# Tuning a minibinder against a Nocardiopsis dehydratase

The target was a putative pterin-4-alpha-carbinolamine dehydratase from Nocardiopsis flavescens. Its site consisted of a helix face, the exposed edge of a neighboring strand and nearby loops. The starting design, a 91-residue minibinder, laid its second strand along that edge and its third helix against the helix.

Target sequence: MGETVKLTEEQIRDGLTRLDGWELDPEGPVLRRTLRLVGFPEAVSLVNTVAQAAEQAGHHPDIDIRYDTVHLALATHSEGAVTEKDMALAARIDELVPQG

Starting binder: SELREYLKGLGIFIEVDVDPDDPYNPEKMRIRIFSAHEEASLEIRKLAYDYFLESKKEFKEKYPNNEIVYSLYETIGKLMKERIERLEANQ

Here is the predicted structure of the unmutated complex.
């Protein structure tokens, strides 16, 4: 894997225009998305699917499940920043989210 | 513990908080899954996996009928094991 480059806030905002439901956290270099599913089994099912896709991508989100609501957080911890890895995985996760 | 916090930073970790008076009620649960450092060595990944397996065993012993939450342990454990096997095959 080649060197990973930190994205500027402007680069992140530009990338966000191609994503759905992701935001840049105003307090840190983290992309966040909150998803409400129809119920707990569906929330867990989404998380299981996201985990598999993240492993395929070699990059993983932090995940917080509160009943029917899933909070996802993406950052490149080794860089202390949002990178292209975060943007790419966010796009992949968008493809996995049920259309509602 | 300090080892637990260290391992959480190095590997995938599941933390399940339940209400001890109502431990099967999903509305009273919080489940957190933390990402691993992508550059962790094979040896660190094996240590994280051993800790993960103890957590999985403890969860099953305490809450044997919580199959939905257990599916997260099964999925993540499978992915961790497969990664270790791939890394071993490449040595």
């Amino acid at each position: 894997m080649g060197e990973t480059v930190k994205l500027t806030e402007e680069q992140i905002r530009d990338g966000l225009t191609r994503l759905d439901g992701w935001e840049l956290d105003p307090e840190g270099p983290v992309l966040r998305r909150t998803l409400r599913l129809v119920g707990f089994p569906e929330a867990v099912s989404l998380v299981n699917t996201v985990a598999q896709a993240a492993e395929q991508a070699g990059h993983h989100p932090d995940i917080d499940i509160r009943y029917d609501t899933v909070h996802l957080a993406l950052a490149t911890h080794s860089e202390g920043a949002v990178t292209e890895k975060d943007m790419a995985l966010a796009a992949r996760i968008d493809e996995l989210v049920p259309q509602g | 513990s300090e080892l637990r916090e260290y391992l959480k930073g190095l590997g995938i970790f599941i933390e399940v908080d339940v209400d001890p008076d109502d431990p099967y009620n999903p509305e009273k649960m919080r489940i957190r899954i933390f990402s691993a450092h992508e550059e962790a060595s094979l040896e660190i990944r094996k240590l994280a996996y051993d800790y993960f397996l103890e957590s999985k065993k403890e969860f099953k012993e305490k809450y044997p009928n919580n199959e939905i939450v257990y599916s997260l342990y099964e999925t993540i454990g499978k992915l961790m094991k497969e990664r270790i096997e791939r890394l071993e095959a490449n040595q």

Every structure and binding outcome here was computed, and nothing was measured. Each mutant carried one or two swaps in the binder and was compared with the incumbent, the best design up to that point.

Mutant 1. M29Y changed a strand residue that grazed target F40 and I65 through Y67, and H37Y changed a loop residue with no steady contact. Our calculations indicated that the pair was about neutral toward complex formation. Y29 rested on target F40, while Y37 found no lasting partner. The extra aromatic bulk apparently added little, and the starting design stayed the incumbent.

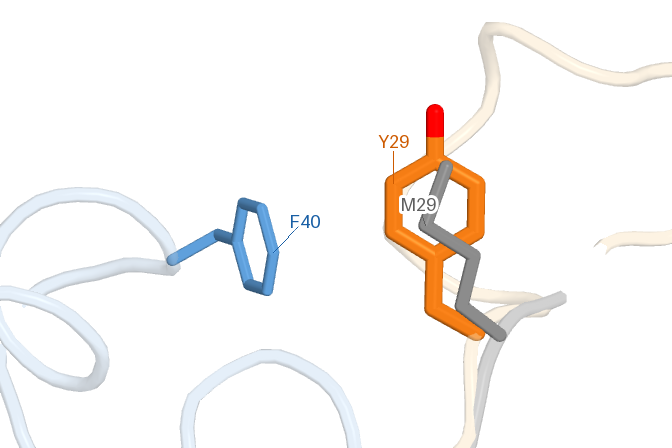
M29Y beside target F40, with the old side chain in gray, the new one in orange and target residues in blue. In every panel, a dashed line is a polar contact in that particular model; the discussion ignores those that don't recur across predictions.

Mutant 2. E27P replaced a loop glutamate that lay against target Y67. The short version: likely much worse binding. The proline only brushed target F40 and I65, and the binder's strand lost contacts with target F40, D62 and D64. Proline restricts the backbone, so it may have bent the loop leading into that strand.

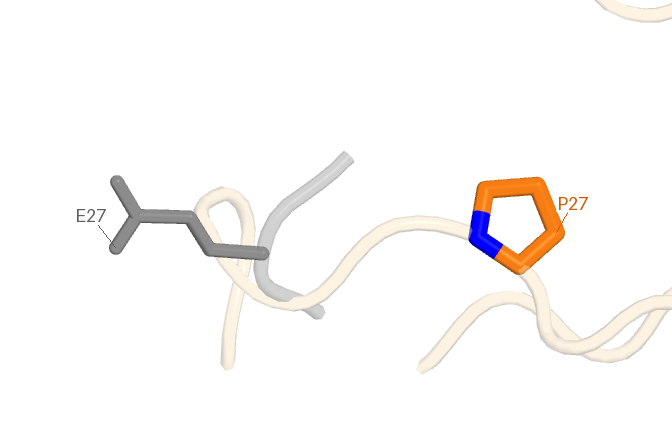
E27P, with the old binder laid onto the new pose and no target residue near enough to draw.

Mutant 3. R30Y replaced a strand arginine that formed a salt bridge with target D64 and also leaned on the like-charged target R66. The resulting complex was likely looser than the incumbent's. The tyrosine touched and hydrogen-bonded to R66 but left D64. A flexible, positive side chain may suit this charged patch better than a rigid ring.

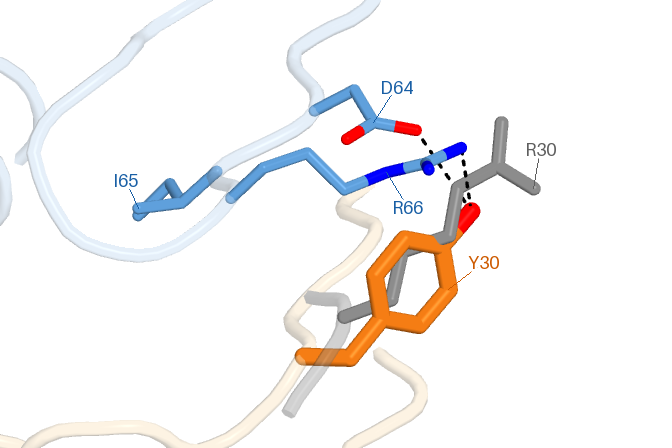
R30Y with target D64, I65 and R66.

Mutant 4. P26F replaced a loop proline nestled against target F40 and Y67. In this variant, predicted recognition of the target was poorer. The phenylalanine reached the same rings, and binder S35 gained a hydrogen bond to target H77, so the contacts did not explain the drop. The proline may have helped hold the loop's shape.

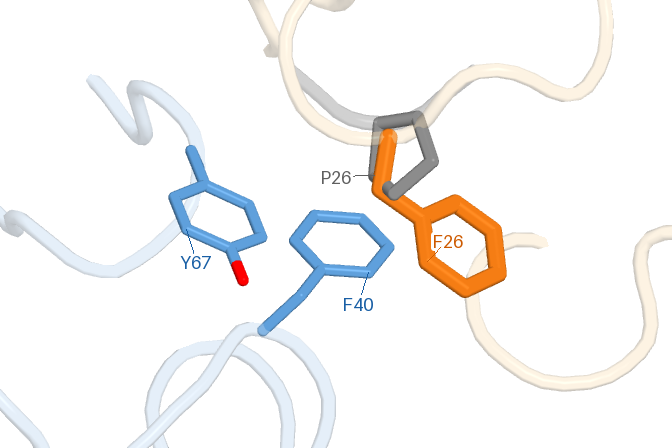
P26F with target F40 and Y67.

Mutant 5. L79P changed a third-helix leucine that covered target A51, Q52 and E55. What followed for modelled binding was impairment. The proline kept only E55, and binder S35 lost its hydrogen bond to target D62. Proline offers less nonpolar surface and disrupts helical hydrogen bonding, and either could have mattered.

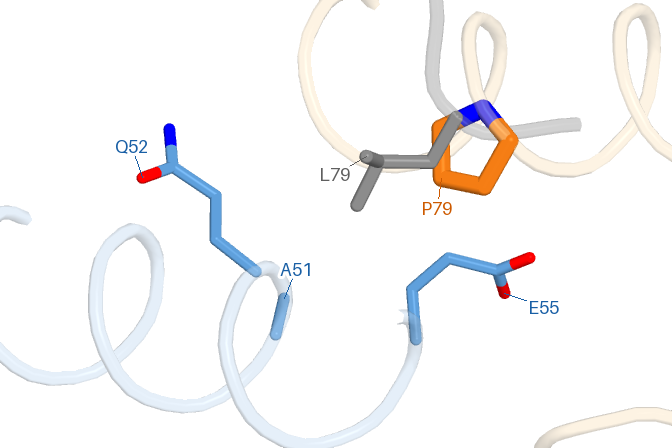
L79P with target A51, Q52 and E55.

Mutant 6. L72Q replaced a third-helix leucine seated on target V44 and V47. Our calculations indicated that it strongly disfavored complex formation. The glutamine only skimmed target V44, N48 and I65, while binder I68 and V69 lost contacts around target F40, P41 and V44. A polar amide probably fitted this greasy patch badly and unsettled its neighbors.

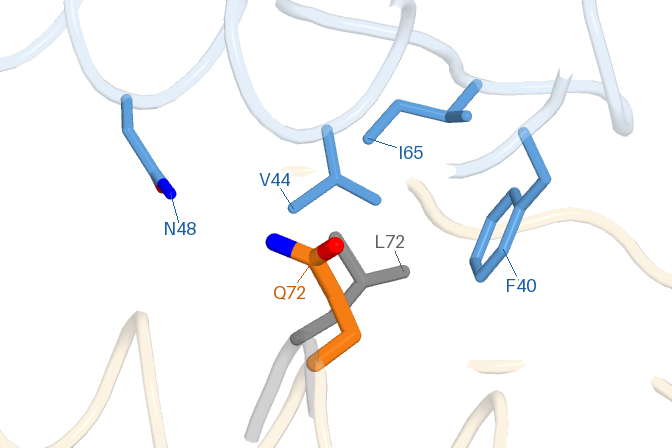
L72Q with target F40, V44, N48 and I65, the old binder laid onto the new pose.

Mutant 7. R32L changed a strand arginine lying against target D64, and T75Q changed a helix threonine hydrogen-bonded to target N48. The short version: likely much worse binding. Both new residues still touched those partners, but the hydrogen bonds to N48 from binder positions 71 and 75 disappeared. That loss may have hurt, as may removing a positive charge beside D64. The two effects could not be separated.

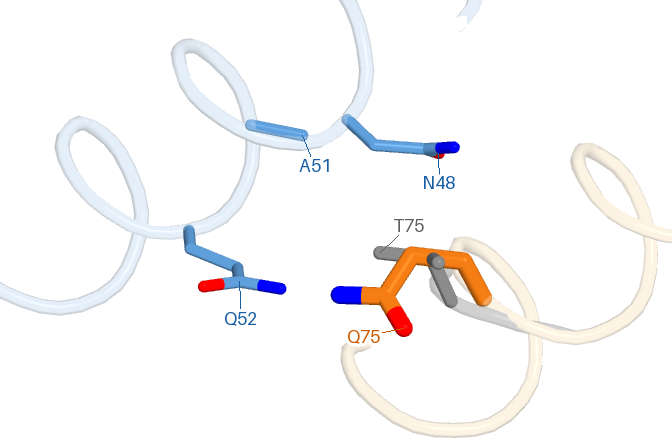
T75Q with target N48, A51 and Q52.

Mutant 8. R32V altered the same arginine by target D64, while R83I removed a helix arginine salt-bridged to target E55. The complex was likely far looser than the incumbent's. Both new side chains made only glancing contact, and binder E38 let go of target H59. Binder E82 also ended up near the like-charged E55. Stripping positive charge from beside two acids was a plausible cause, though neither swap was tested alone.

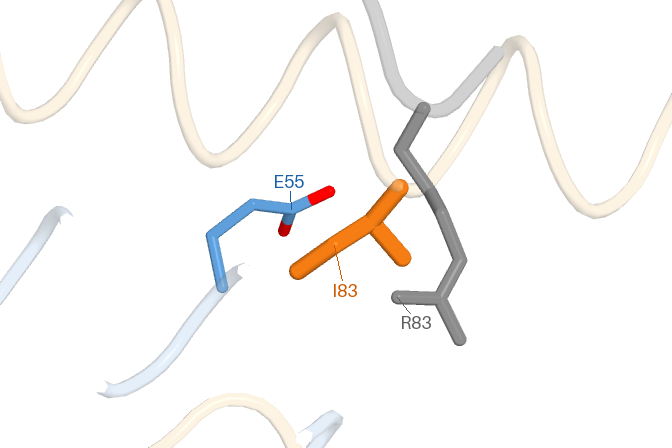
R83I with target E55.

Mutant 9. E38D shortened a loop glutamate that met target G58, H59 and K85, and R86K replaced a helix arginine salt-bridged to target E55. Predicted recognition was about equal to the incumbent's. D38 kept the hydrogen bond to H59 and the salt bridge to K85. K86 had no steady partner, but binder R83 added a hydrogen bond to the backbone of E55, perhaps compensating.

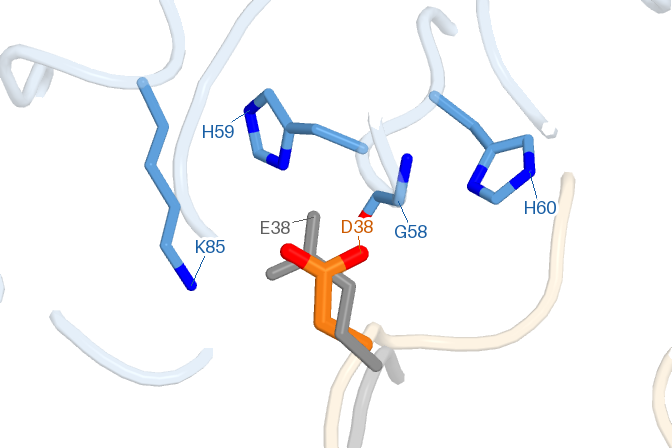
E38D with target G58, H59, H60 and K85.

Mutant 10. E27Y put a ring in place of the loop glutamate beside target Y67. The computed consequence was impaired binding. The tyrosine both lay against Y67 and hydrogen-bonded to it, so the contacts gave no clear reason for the decline. The starting design remained the incumbent.

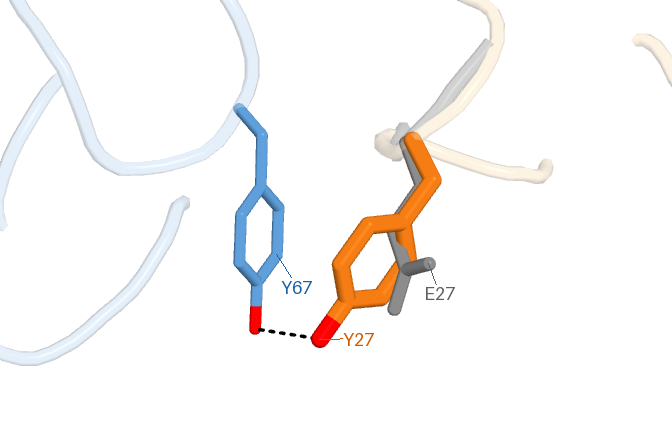
E27Y with target Y67.

Mutant 11. E27K reversed the charge beside target Y67, and S35G trimmed a loop serine that touched target H60 and made a backbone hydrogen bond to target D62. Our calculations indicated that the pair favored complex formation, and it became the incumbent. K27 still rested on Y67, while G35 only grazed target H60, P61 and D62. The contacts did not account for the gain. A positive charge may have suited this acidic target, or glycine may have relaxed the loop, but neither swap could claim the credit.

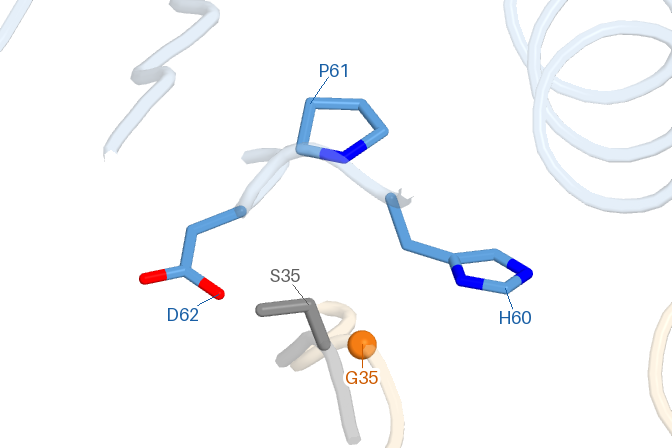
S35G with target H60, P61 and D62.

Mutant 12. I12W enlarged a loop isoleucine that had no steady contact with the target. The short version: likely better binding, and this swap was carried forward too. The tryptophan lay against target A51, A54 and H60 and hydrogen-bonded to target E55. Binder A36 gained a backbone hydrogen bond to H60, and binder H37 bonded to target D62 and H77, although binder E38 lost its bond to target H59. The indole probably filled unused space over the small alanines while offering its NH to the acid.

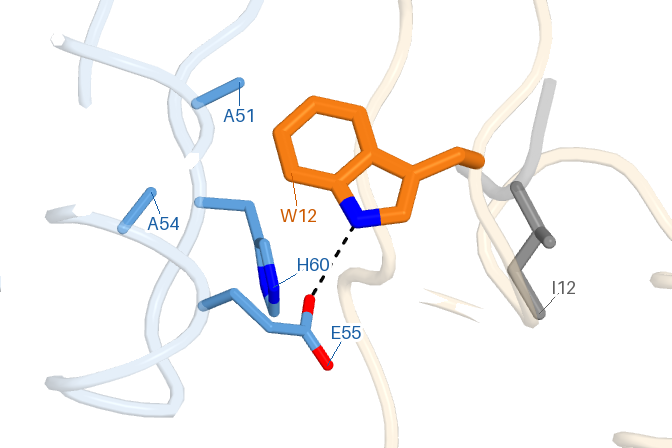
I12W with target A51, A54, E55 and H60, the old binder laid onto the new pose.

Mutant 13. I31L changed a strand isoleucine that touched target F40 and I65 and paired backbones with I65, while I76V trimmed a helix residue grazing target A51. The complex was likely looser than the incumbent's. L31 kept the same contacts, V76 had none that lasted, and binder H37 lost its hydrogen bonds to target D62 and H77. Isoleucine favors strands more than leucine does, but a gap left at position 76 could equally have been responsible.

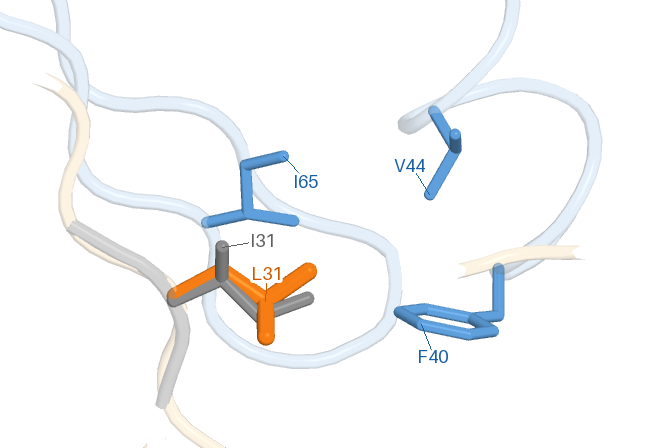
I31L with target F40, V44 and I65.

Mutant 14. R30K replaced the arginine bridging to target D64, and F34Y changed a strand residue that brushed target D62. Predicted recognition roughly matched the incumbent's, so neither swap was kept. K30 stayed against target R66 but lost the salt bridge, and Y34 remained peripheral. Binder G35 gained a backbone hydrogen bond with target P61, while binder H37 lost its bond to target H77. The salt bridge therefore looked dispensable here, so its loss alone may not have explained R30Y.

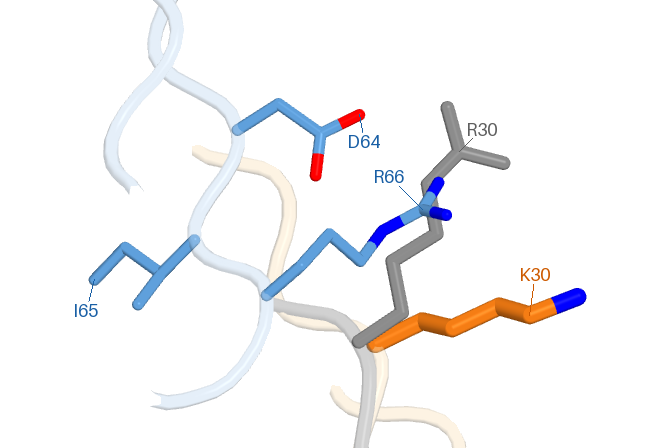
R30K with target D64, I65 and R66.

Mutant 15. L72Y enlarged the leucine on target V44 and V47. What followed in the model was severe impairment of binding. The tyrosine kept both valines and reached target I65, but binder R30, I31 and I68 lost contact with target D64, F40 and P41, respectively. The ring probably wedged the surrounding interface apart.

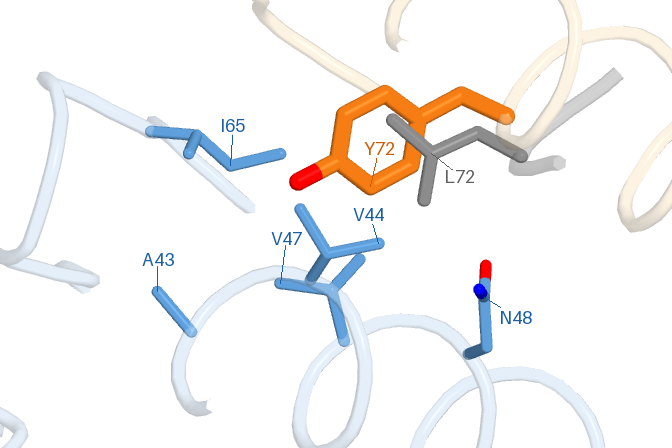
L72Y with target A43, V44, V47, N48 and I65.

Mutant 16. R86I replaced a helix arginine that by now only skimmed target E55. Our calculations indicated that it was about neutral toward complex formation. The isoleucine made no steady contact. Binder E38 formed a salt bridge with target K85, while binder W12 and H37 shed some contacts. As with R86K, position 86 seemed to contribute little, and the incumbent stood.

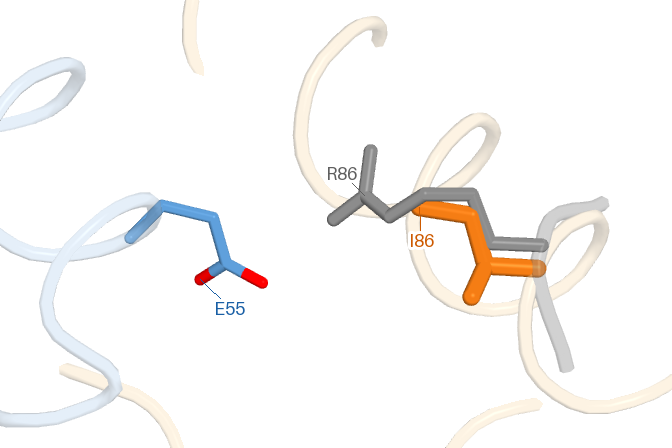
R86I with target E55.

Mutant 17. L72F changed the leucine on target V44 and V47, and R83V removed the arginine holding target E55 by a salt bridge and a hydrogen bond to its backbone. The short version: likely much worse binding. F72 also reached target N48 and I65, but binder I68 and V69 lost contacts with target F40, P41 and V44. V83 touched E55 without either polar link. Crowding, as with L72Y, and the lost charge pair could both have contributed.

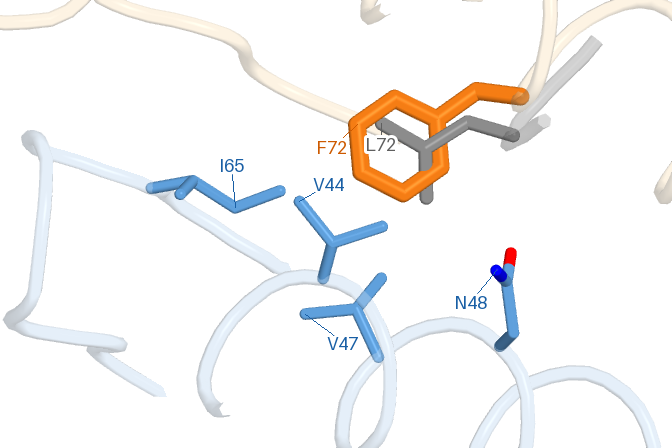
L72F with target V44, V47, N48 and I65.

Mutant 18. L79H replaced the leucine covering target A51, Q52 and E55. The complex was likely looser than the incumbent's. Histidine reached the same residues, while binder H37 lost its bond to target H77 and binder G35 gained one to target P61. The contacts explained little, but leucine is more hydrophobic than histidine and a better helix former than either histidine or proline.

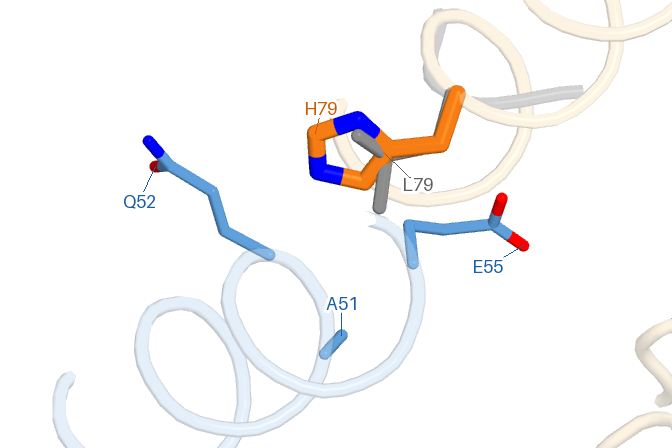
L79H with target A51, Q52 and E55.

Mutant 19. A36K changed a loop alanine whose backbone hydrogen-bonded to target H60, and L72V shrank the leucine on target V44 and V47. Predicted recognition was poorer than the incumbent's. K36 lay against target H77 without the H60 bond, binder H37 released target D62, and V72 no longer reached V47. Valine may have underfilled the patch, though the loop change could also have been the cause.

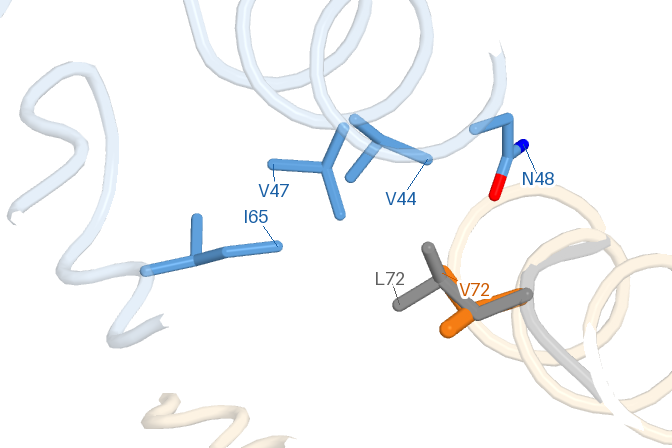
L72V with target V44, V47, N48 and I65.

The best design overall was mutant 12, carrying I12W, E27K and S35G. It was predicted to bind far better than the start, with a confidently modelled interface.

Final binder: SELREYLKGLGWFIEVDVDPDDPYNPKKMRIRIFGAHEEASLEIRKLAYDYFLESKKEFKEKYPNNEIVYSLYETIGKLMKERIERLEANQ

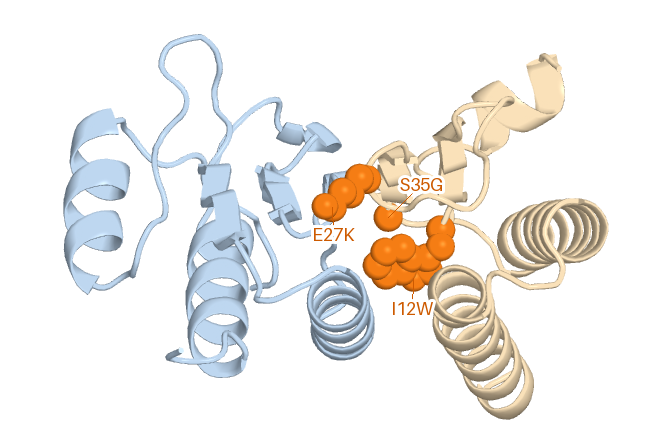
The final complex, with the target in pale blue, the binder in pale orange and side chains that differ from the start as orange spheres.

The predictions favored a binder that paired backbones with target I63 and I65, here through I33 and I31, and covered target F40, P41, V44 and V47 with snug nonpolar side chains. Binder I31, I68, V69 and L72 supplied that cover. Position 72 looked especially particular, since every polar, aromatic or smaller replacement appeared in a poorer design. The models also preferred leucine at binder position 79, proline at 26 and a tryptophan at 12 spanning target A51, A54, E55 and H60.

Around that core, the favored design met target N48 with small hydroxyl side chains at binder positions 71 and 75, and target D62 and H77 with binder H37. It placed arginines at 30 and 32 by target D64 and at 83 by target E55, although the evidence for 32, 75 and 83 came only from paired swaps. Lysine at 27 and glycine at 35 were favored as a pair, while position 86 was tolerant. The predictions argued against proline at 27 or 79 and against rings at 26, 27, 30 or 72, even when they added contacts.